# Nanobody edits at the surface of a DUF1488 protein

The target was a DUF1488 domain-containing protein from Pseudomonadota, possibly a single domain of it. Its site combined a short helix with neighbouring strands and loops.

Target sequence: MISPGIDFDGARTYLAEAQCVLFTARRGERTLRCYVTRRTLAARFGVDADPGEPPSEHALRCYDTNRHHIEAAARSLIERHGAPRGALMIDIAGAYFAASDV

Starting nanobody (VHH): QVQLQESGGGLVQAGGSLRLSCAASGSTSRIALVDWDRQAPGKQRELVATITSEGKIEYADSVKGRFTISRDNAKNTVYLQMNSLKPEDTAVYYCNALALGRSGRLVTYWGQGTQVTVSS

Backbone model:
Amino acid sequence: MISPGIDFDGARTYLAEAQCVLFTARRGERTLRCYVTRRTLAARFGVDADPGEPPSEHALRCYDTNRHHIEAAARSLIERHGAPRGALMIDIAGAYFAASDV
Amino acid sequence: QVQLQESGGGLVQAGGSLRLSCAASGSTSRIALVDWDRQAPGKQRELVATITSEGKIEYADSVKGRFTISRDNAKNTVYLQMNSLKPEDTAVYYCNALALGRSGRLVTYWGQGTQVTVSS
């Protein structure tokens, strides 16, 4: 059986409690929730904040500016580590977005 | 840790209504979002509705206009109001929460599920 490809639905949202941008990957009918922290966005994809810009808006703009790189990193991680059952968080931090919080 | 308890399922006639509850306990201030999923016999699990801690709401197309997700922060409870129920809505409904764990990782916590059966 050939594994289904990995698609991204193009949506993303900021989660204030976790200070991260959440986005969603699908592999077949499985949903995989992915995230990248504001700290990682600033460190790896830093775009200067506009004056008075809330941190959430800045993080989303950093994400949007670099979306294709972030999605490519998430795809690579999913391909290397699989797509477990259900909606599983994939922590995308650091240079390869595969750094877990370990 | 976060614990989730669903309730409110049951048997209902087509066209009827039910309200599901997902009561959260433990480290509830760390919850970033709550999903309602459902799984019908012989089918894969389907995302039904999402509510974030900031109040952003999304629905699956199949339930838009019929289902409403809401939250009562004082009770740490997320609700799914299901109106105009159809036999196709028959499933076990699960709530799950995406929450920030001790390590700083987001973790998914799952409820046990509650059965909804819609008779024609």
């Amino acid at each position: 059986m050939i594994s289904p490809g990995i698609d991204f639905d193009g949506a993303r949202t900021y989660l204030a409690e976790a200070q991260c941008v959440l986005f969603t990957a699908r592999r077949g009918e499985r949903t995989l929730r992915c995230y990248v922290t504001r700290r990682t966005l600033a460190a790896r994809f830093g775009v200067d904040a506009d004056p008075g810009e809330p941190p959430s808006e800045h993080a989303l703009r950093c994400y949007d500016t670099n979306r294709h790189h972030i999605e490519a990193a998430a795809r690579s991680l999913i391909e290397r580590h699989g797509a477990p059952r259900g909606a599983l968080m994939i922590d995308i931090a650091g240079a390869y977005f595969a750094a877990s919080d370990v | 840790q976060v614990q989730l308890q669903e309730s409110g399922g049951g048997l209902v006639q087509a066209g009827g209504s039910l309200r599901l509850s997902c009561a959260a306990s433990g480290s509830t201030s760390r919850i970033a979002l709550v999903d309602w999923d459902r799984q019908a016999p012989g089918k894969q699990r389907e995302l039904v509705a999402t509510i974030t801690s900031e109040g952003k709401i999304e629905y699956a197309d199949s339930v838009k206009g019929r289902f409403t997700i809401s939250r009562d922060n004082a009770k740490n409870t997320v609700y799914l109001q299901m109106n105009s129920l159809k036999p196709e809505d028959t499933a076990v409904y699960y709530c799950n929460a995406l929450a920030l764990g001790r390590s700083g990782r987001l973790v998914t916590y799952w409820g046990q599920g509650t059965q909804v059966t819609v008779s024609s």

Numbering is sequential along each chain, and residues belong to the binder unless marked as the target's. Initially, D35 formed a salt bridge and T50 a hydrogen bond with target R33, on a strand. A32 and T52 lay against target L15, while S53, E54, L100 and L106 met the target helix at A16, E17 and A18. All structures and outcomes were computed and await experimental testing.

## D35Y + S103R + G104N

D35Y + S103R + G104N was predicted to impair binding relative to the start. No reliable pose emerged. Tyrosine in CDR1 removed the charge that had paired with target R33, a plausible cause because neither CDR3 residue had made steady contact.

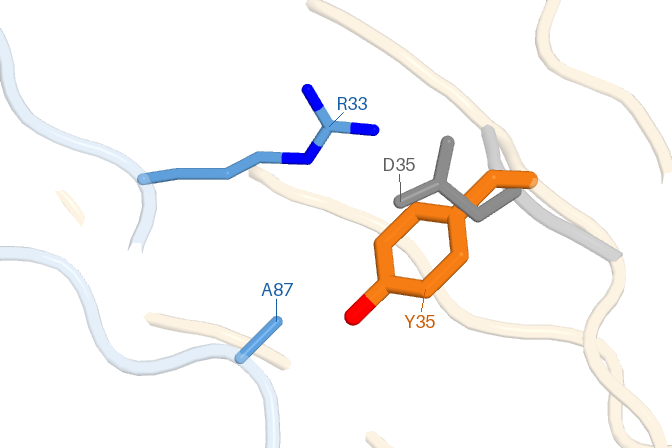
D35Y overlaid on the earlier pose, with the old side chain gray, the new one orange and target R33 and A87 blue. The close-ups each come from a single predicted structure, whose polar contacts are dashed; a bond that most other predictions lack is treated as absent in the text.

## T50V + S53F

T50V + S53F was less likely to bind than the start, by the model. These CDR2 positions had hydrogen-bonded to target R33 and E17, respectively, and both lost their hydroxyls. Without a dependable pose, the cause remained uncertain.

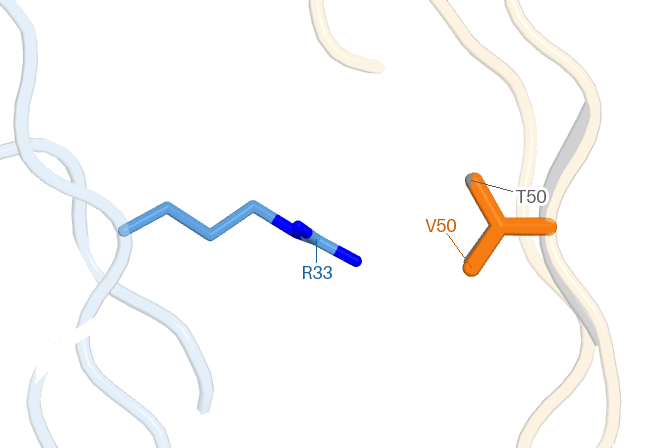
T50V overlaid on the earlier pose, near target R33.

## R30H + T50A

R30H + T50A was computed to be favorable and became the running best. In CDR1, H30 grazed target E17, whereas arginine had lacked a steady partner. A50 gave up the hydrogen bond to target R33, which now packed against L33. That bond therefore seemed dispensable, although the contacts did not clearly explain the gain.

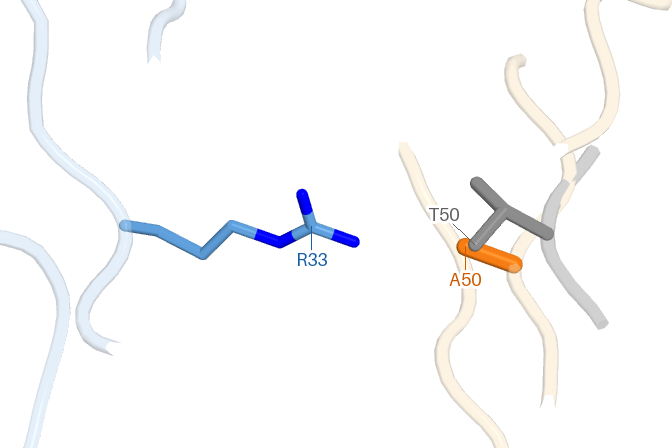
T50A beside target R33.

## L100P + L106Y

The CDR3 edits L100P + L106Y were predicted to improve binding and were carried forward. In a shifted pose, position 100 left target A18. Y106 stayed against that alanine and traded a backbone hydrogen bond to target Y35 for a bond to the backbone of target E17. H30 also bonded to this glutamate as S53 let go. Neither edit could be credited alone.

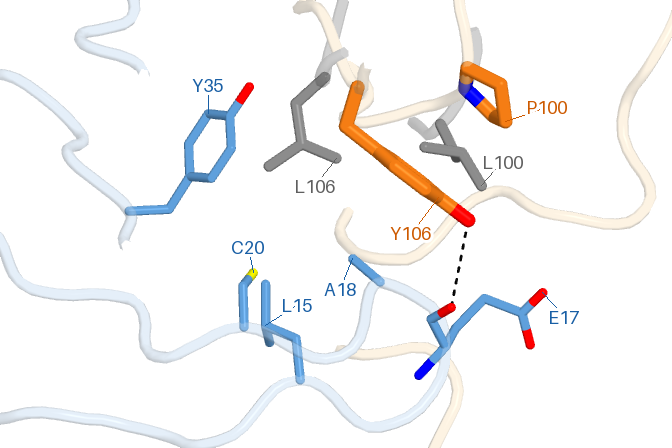
L106Y and L100P with target E17, A18 and Y35.

## D35N

D35N was predicted to be tolerated, with essentially no change, and was not retained. The salt bridge to target R33 became a hydrogen bond, suggesting that a neutral polar group could serve this arginine about as well as a charge.

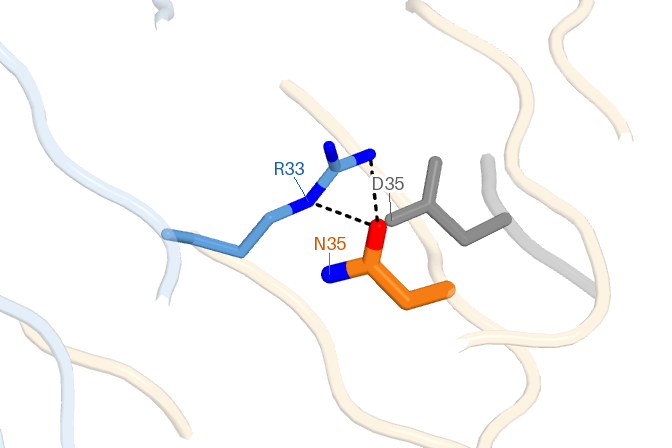
D35N beside target R33.

## V34M + Y106L

V34M + Y106L was far inferior to the running best by the score. The complex could not be modelled confidently. Leucine lacked tyrosine's hydroxyl for bonding to the backbone of target E17. V34 had made no steady target contact, so a longer methionine may have disturbed the support beneath CDR1.

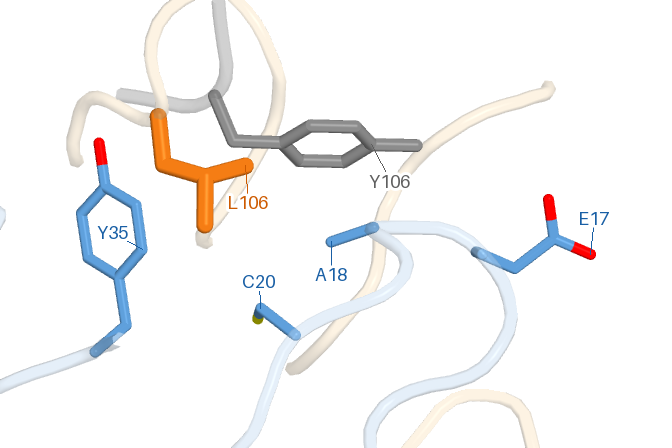
Y106L with target E17, A18, C20 and Y35.

## E58L + R102S + Y106L

E58L + R102S + Y106L was predicted to be advantageous and became the running best. CDR2 position 58 exchanged a salt bridge with target R33 for nonpolar contact with target L22, and framework D37 paired with the arginine as the pose moved. L106 lost the bond to target E17 but nestled against target A18, C20 and M89. Position 102 stayed out of contact. Leucine at 106 was thus acceptable here, pointing to V34M as the likelier problem in the preceding variant.

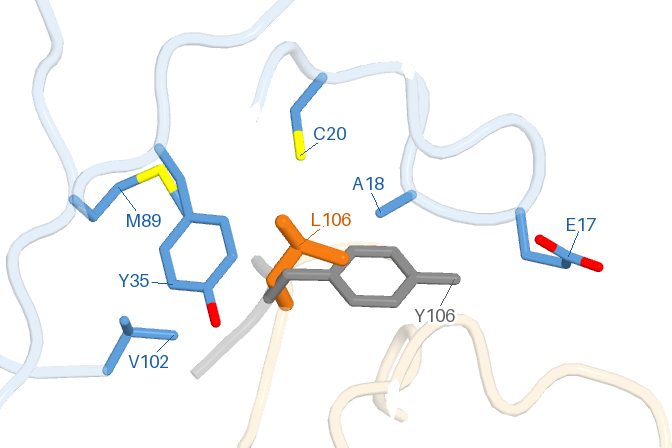
Y106L with target E17, A18, C20 and M89.

## L98F + G101D

L98F + G101D was computed to be strongly unfavorable. In CDR3, L98 had rested on target Y35; phenylalanine also reached target L15, A18 and M89, and the pose shifted. Position 101 had no steady contact before or after. The ring may have displaced the binder, or the loop may have needed glycine's flexibility.

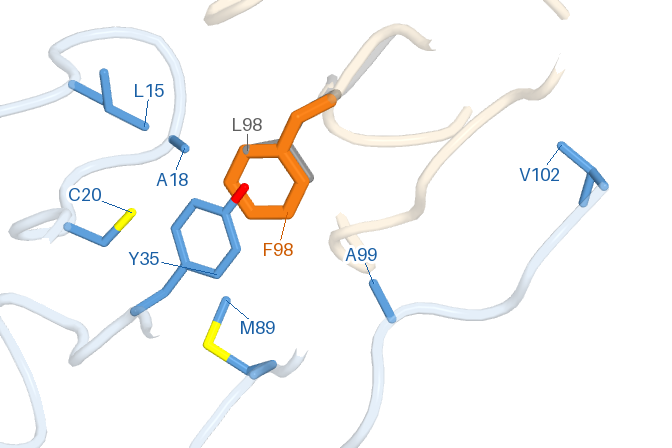
L98F among target L15, A18, Y35 and M89.

## A32V + L98F

By the model, A32V + L98F was much less likely to bind. A32 had contacted target L15, and L98 target Y35, but the variant had no trustworthy pose. Both edits added bulk, suggesting crowding, although neither was tested alone.

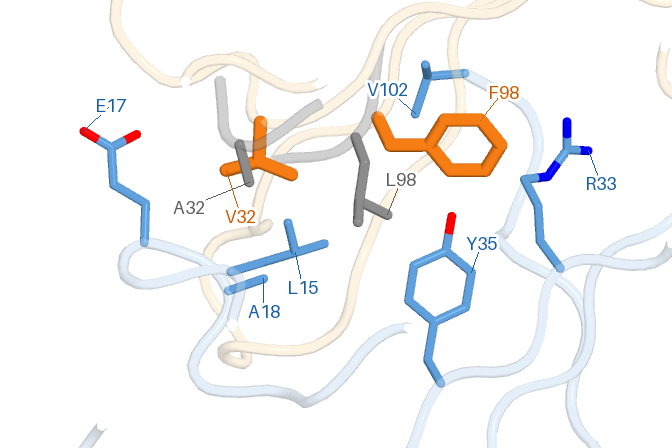
A32V and L98F with target L15, A18 and Y35.

## I31M + L33V

The CDR1 pair I31M + L33V was predicted to impair binding severely. Its placement was uncertain. I31 had only brushed target E17, whereas L33 had lain against target L22 and Y35, a hydrophobic patch that the shorter valine may have failed to reach.

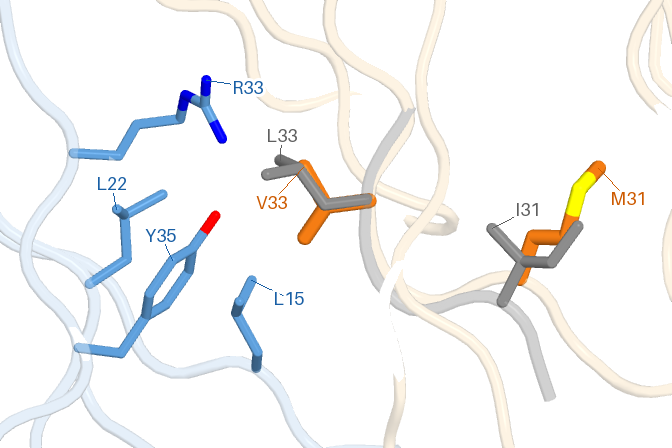
L33V and I31M overlaid on the earlier pose, near target L15, L22, R33 and Y35.

## D35W + V107S

D35W + V107S was predicted to be highly damaging. No convincing pose was found. D35 had packed and formed a salt bridge with target R33, a role probably ill suited to a bulky, neutral indole. V107 in CDR3 had made only marginal contact with target V102.

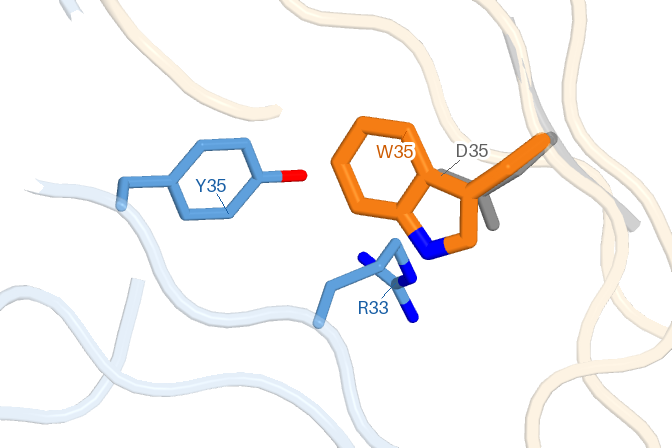
D35W overlaid on the earlier pose, near target R33 and Y35.

## D35T

D35T was superior by the score and became the running best. Threonine replaced the salt bridge to target R33 with a hydrogen bond and preserved the packing. L33 took over from A32 at target L15, and framework Q44 and R45 gained contacts with target P84. With D37 already supplying a countercharge, a compact neutral partner may have suited the arginine better than another acid.

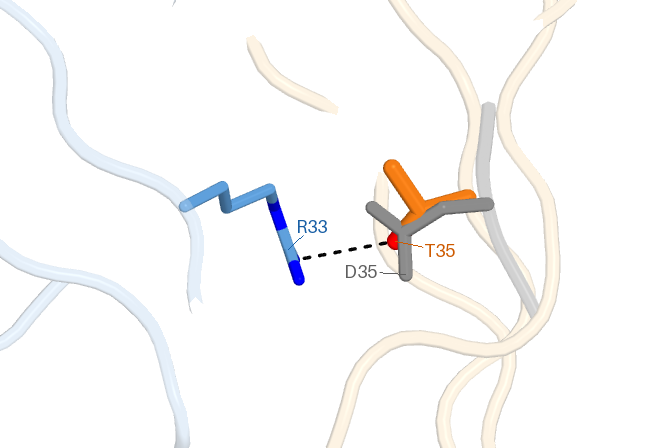
D35T beside target R33.

## H30Y + L58F

H30Y + L58F was computed to be markedly unfavorable. Where histidine had skimmed target E17, tyrosine bonded to its backbone and also met target A18. Position 58 moved from light contact with target L22 to target T13. The pose shifted, giving CDR3 new contacts but separating Q44 from target R30 and P84, so the aromatic rings may have gained local contact at the expense of overall fit.

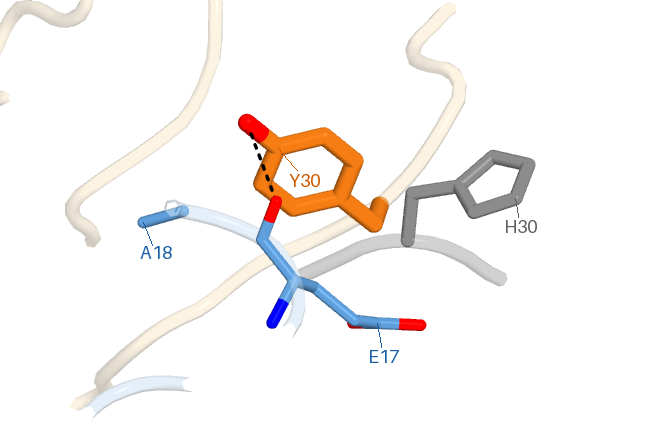
H30Y beside target E17 and A18.

## E54D + L98Y

E54D + L98Y was far inferior by the score. Position 54 lost its faint contact with target A16, and position 98 moved from target A18 and Y35 to target M89. In the altered pose, L33 left target L22 and Y35, and T35 lost its bond to target R33. An aromatic ring at 98 was again a plausible cause.

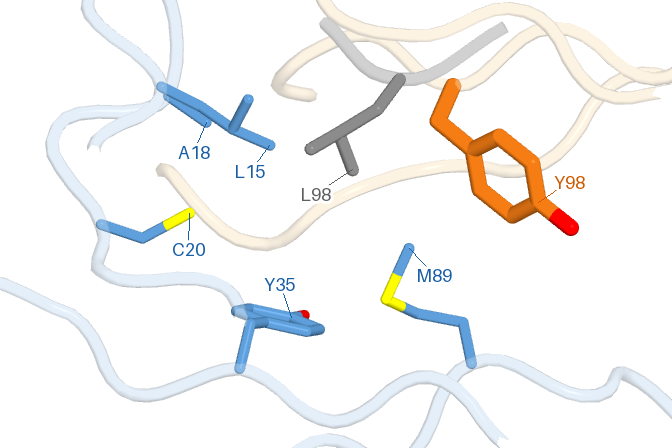
L98Y among target A18, Y35 and M89.

## T35E

T35E alone was predicted to impair binding greatly. Threonine had hydrogen-bonded and packed with target R33, while glutamate yielded no reliable pose. Since aspartate had been accommodated here, side-chain length was a likelier problem than charge.

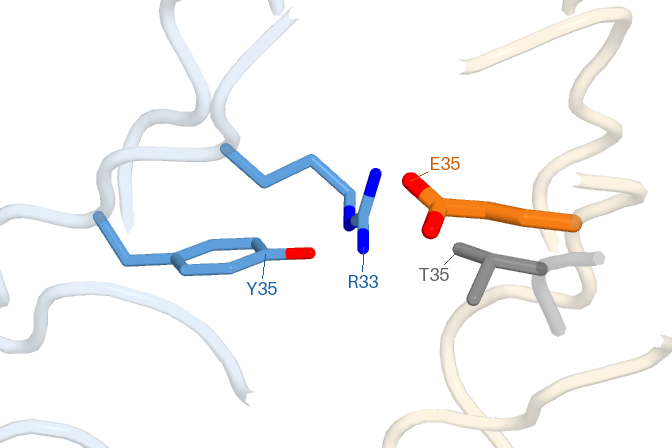
T35E overlaid on the earlier pose, near target R33 and Y35.

## I31L + T35W + P100I

I31L + T35W + P100I was much less likely to bind, by the model. Position 31 still grazed target E17, and I100 touched it more lightly than proline had. W35 kept none of threonine's contacts with target R33. The shifted pose also broke the D37 salt bridge and drew L33 off target L15 and Y35, consistent with too much bulk at binder position 35.

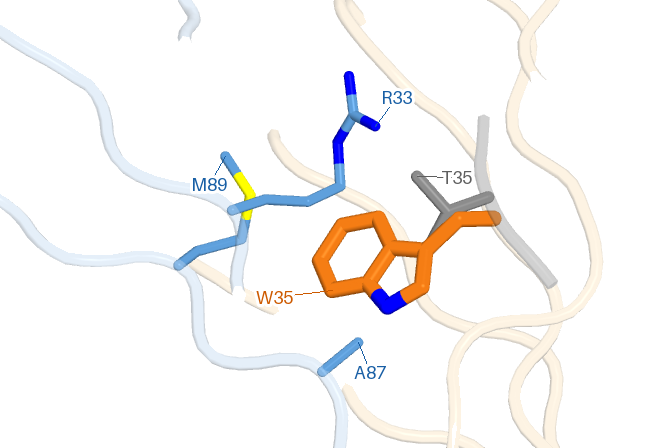
T35W with target R33, A87 and M89.

## The resulting design

The overall best carried R30H + D35T + T50A + E58L + L100P + R102S, with position 106 restored to leucine. It was far superior to the start by the score, and its interface was predicted with confidence.

Final sequence: QVQLQESGGGLVQAGGSLRLSCAASGSTSHIALVTWDRQAPGKQRELVAAITSEGKILYADSVKGRFTISRDNAKNTVYLQMNSLKPEDTAVYYCNALAPGSSGRLVTYWGQGTQVTVSS

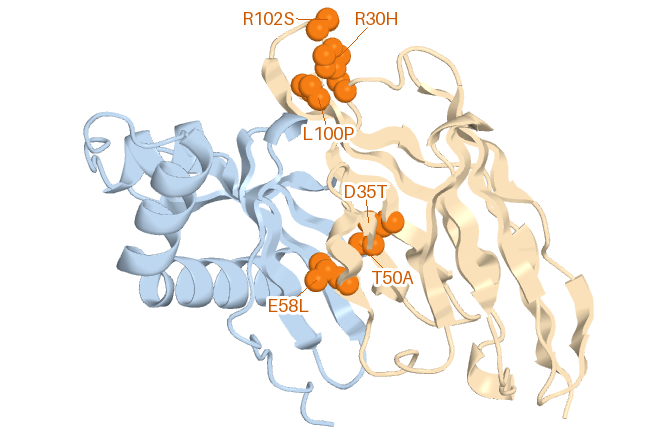
The final complex, with the target pale blue, the binder pale orange and side chains differing from the start as orange spheres.

## What the predictions favored

The predictions favored surrounding target R33 with an acid at binder position 37 and compact hydrogen-bonding partners, T35 and N96. Leucines at 33, 98 and 106 covered the largely nonpolar patch of target L15, A18, C20, L22, Y35 and M89, while small A32, S53 and P100 met target E17. Framework Q44, R45 and L47, which were never edited, extended the interface to target R30, T31 and P84.

The predictions disfavored long or aromatic side chains at binder position 35 and aromatics at 98. Variants with added bulk at 32, 34 or 53, a shorter residue at 33, or Y30 with F58 also fared poorly, although among these unfavorable edits only T35E was tested alone. Overall, the model preferred a short polar residue beside target R33 and aliphatic packing on the adjacent patch.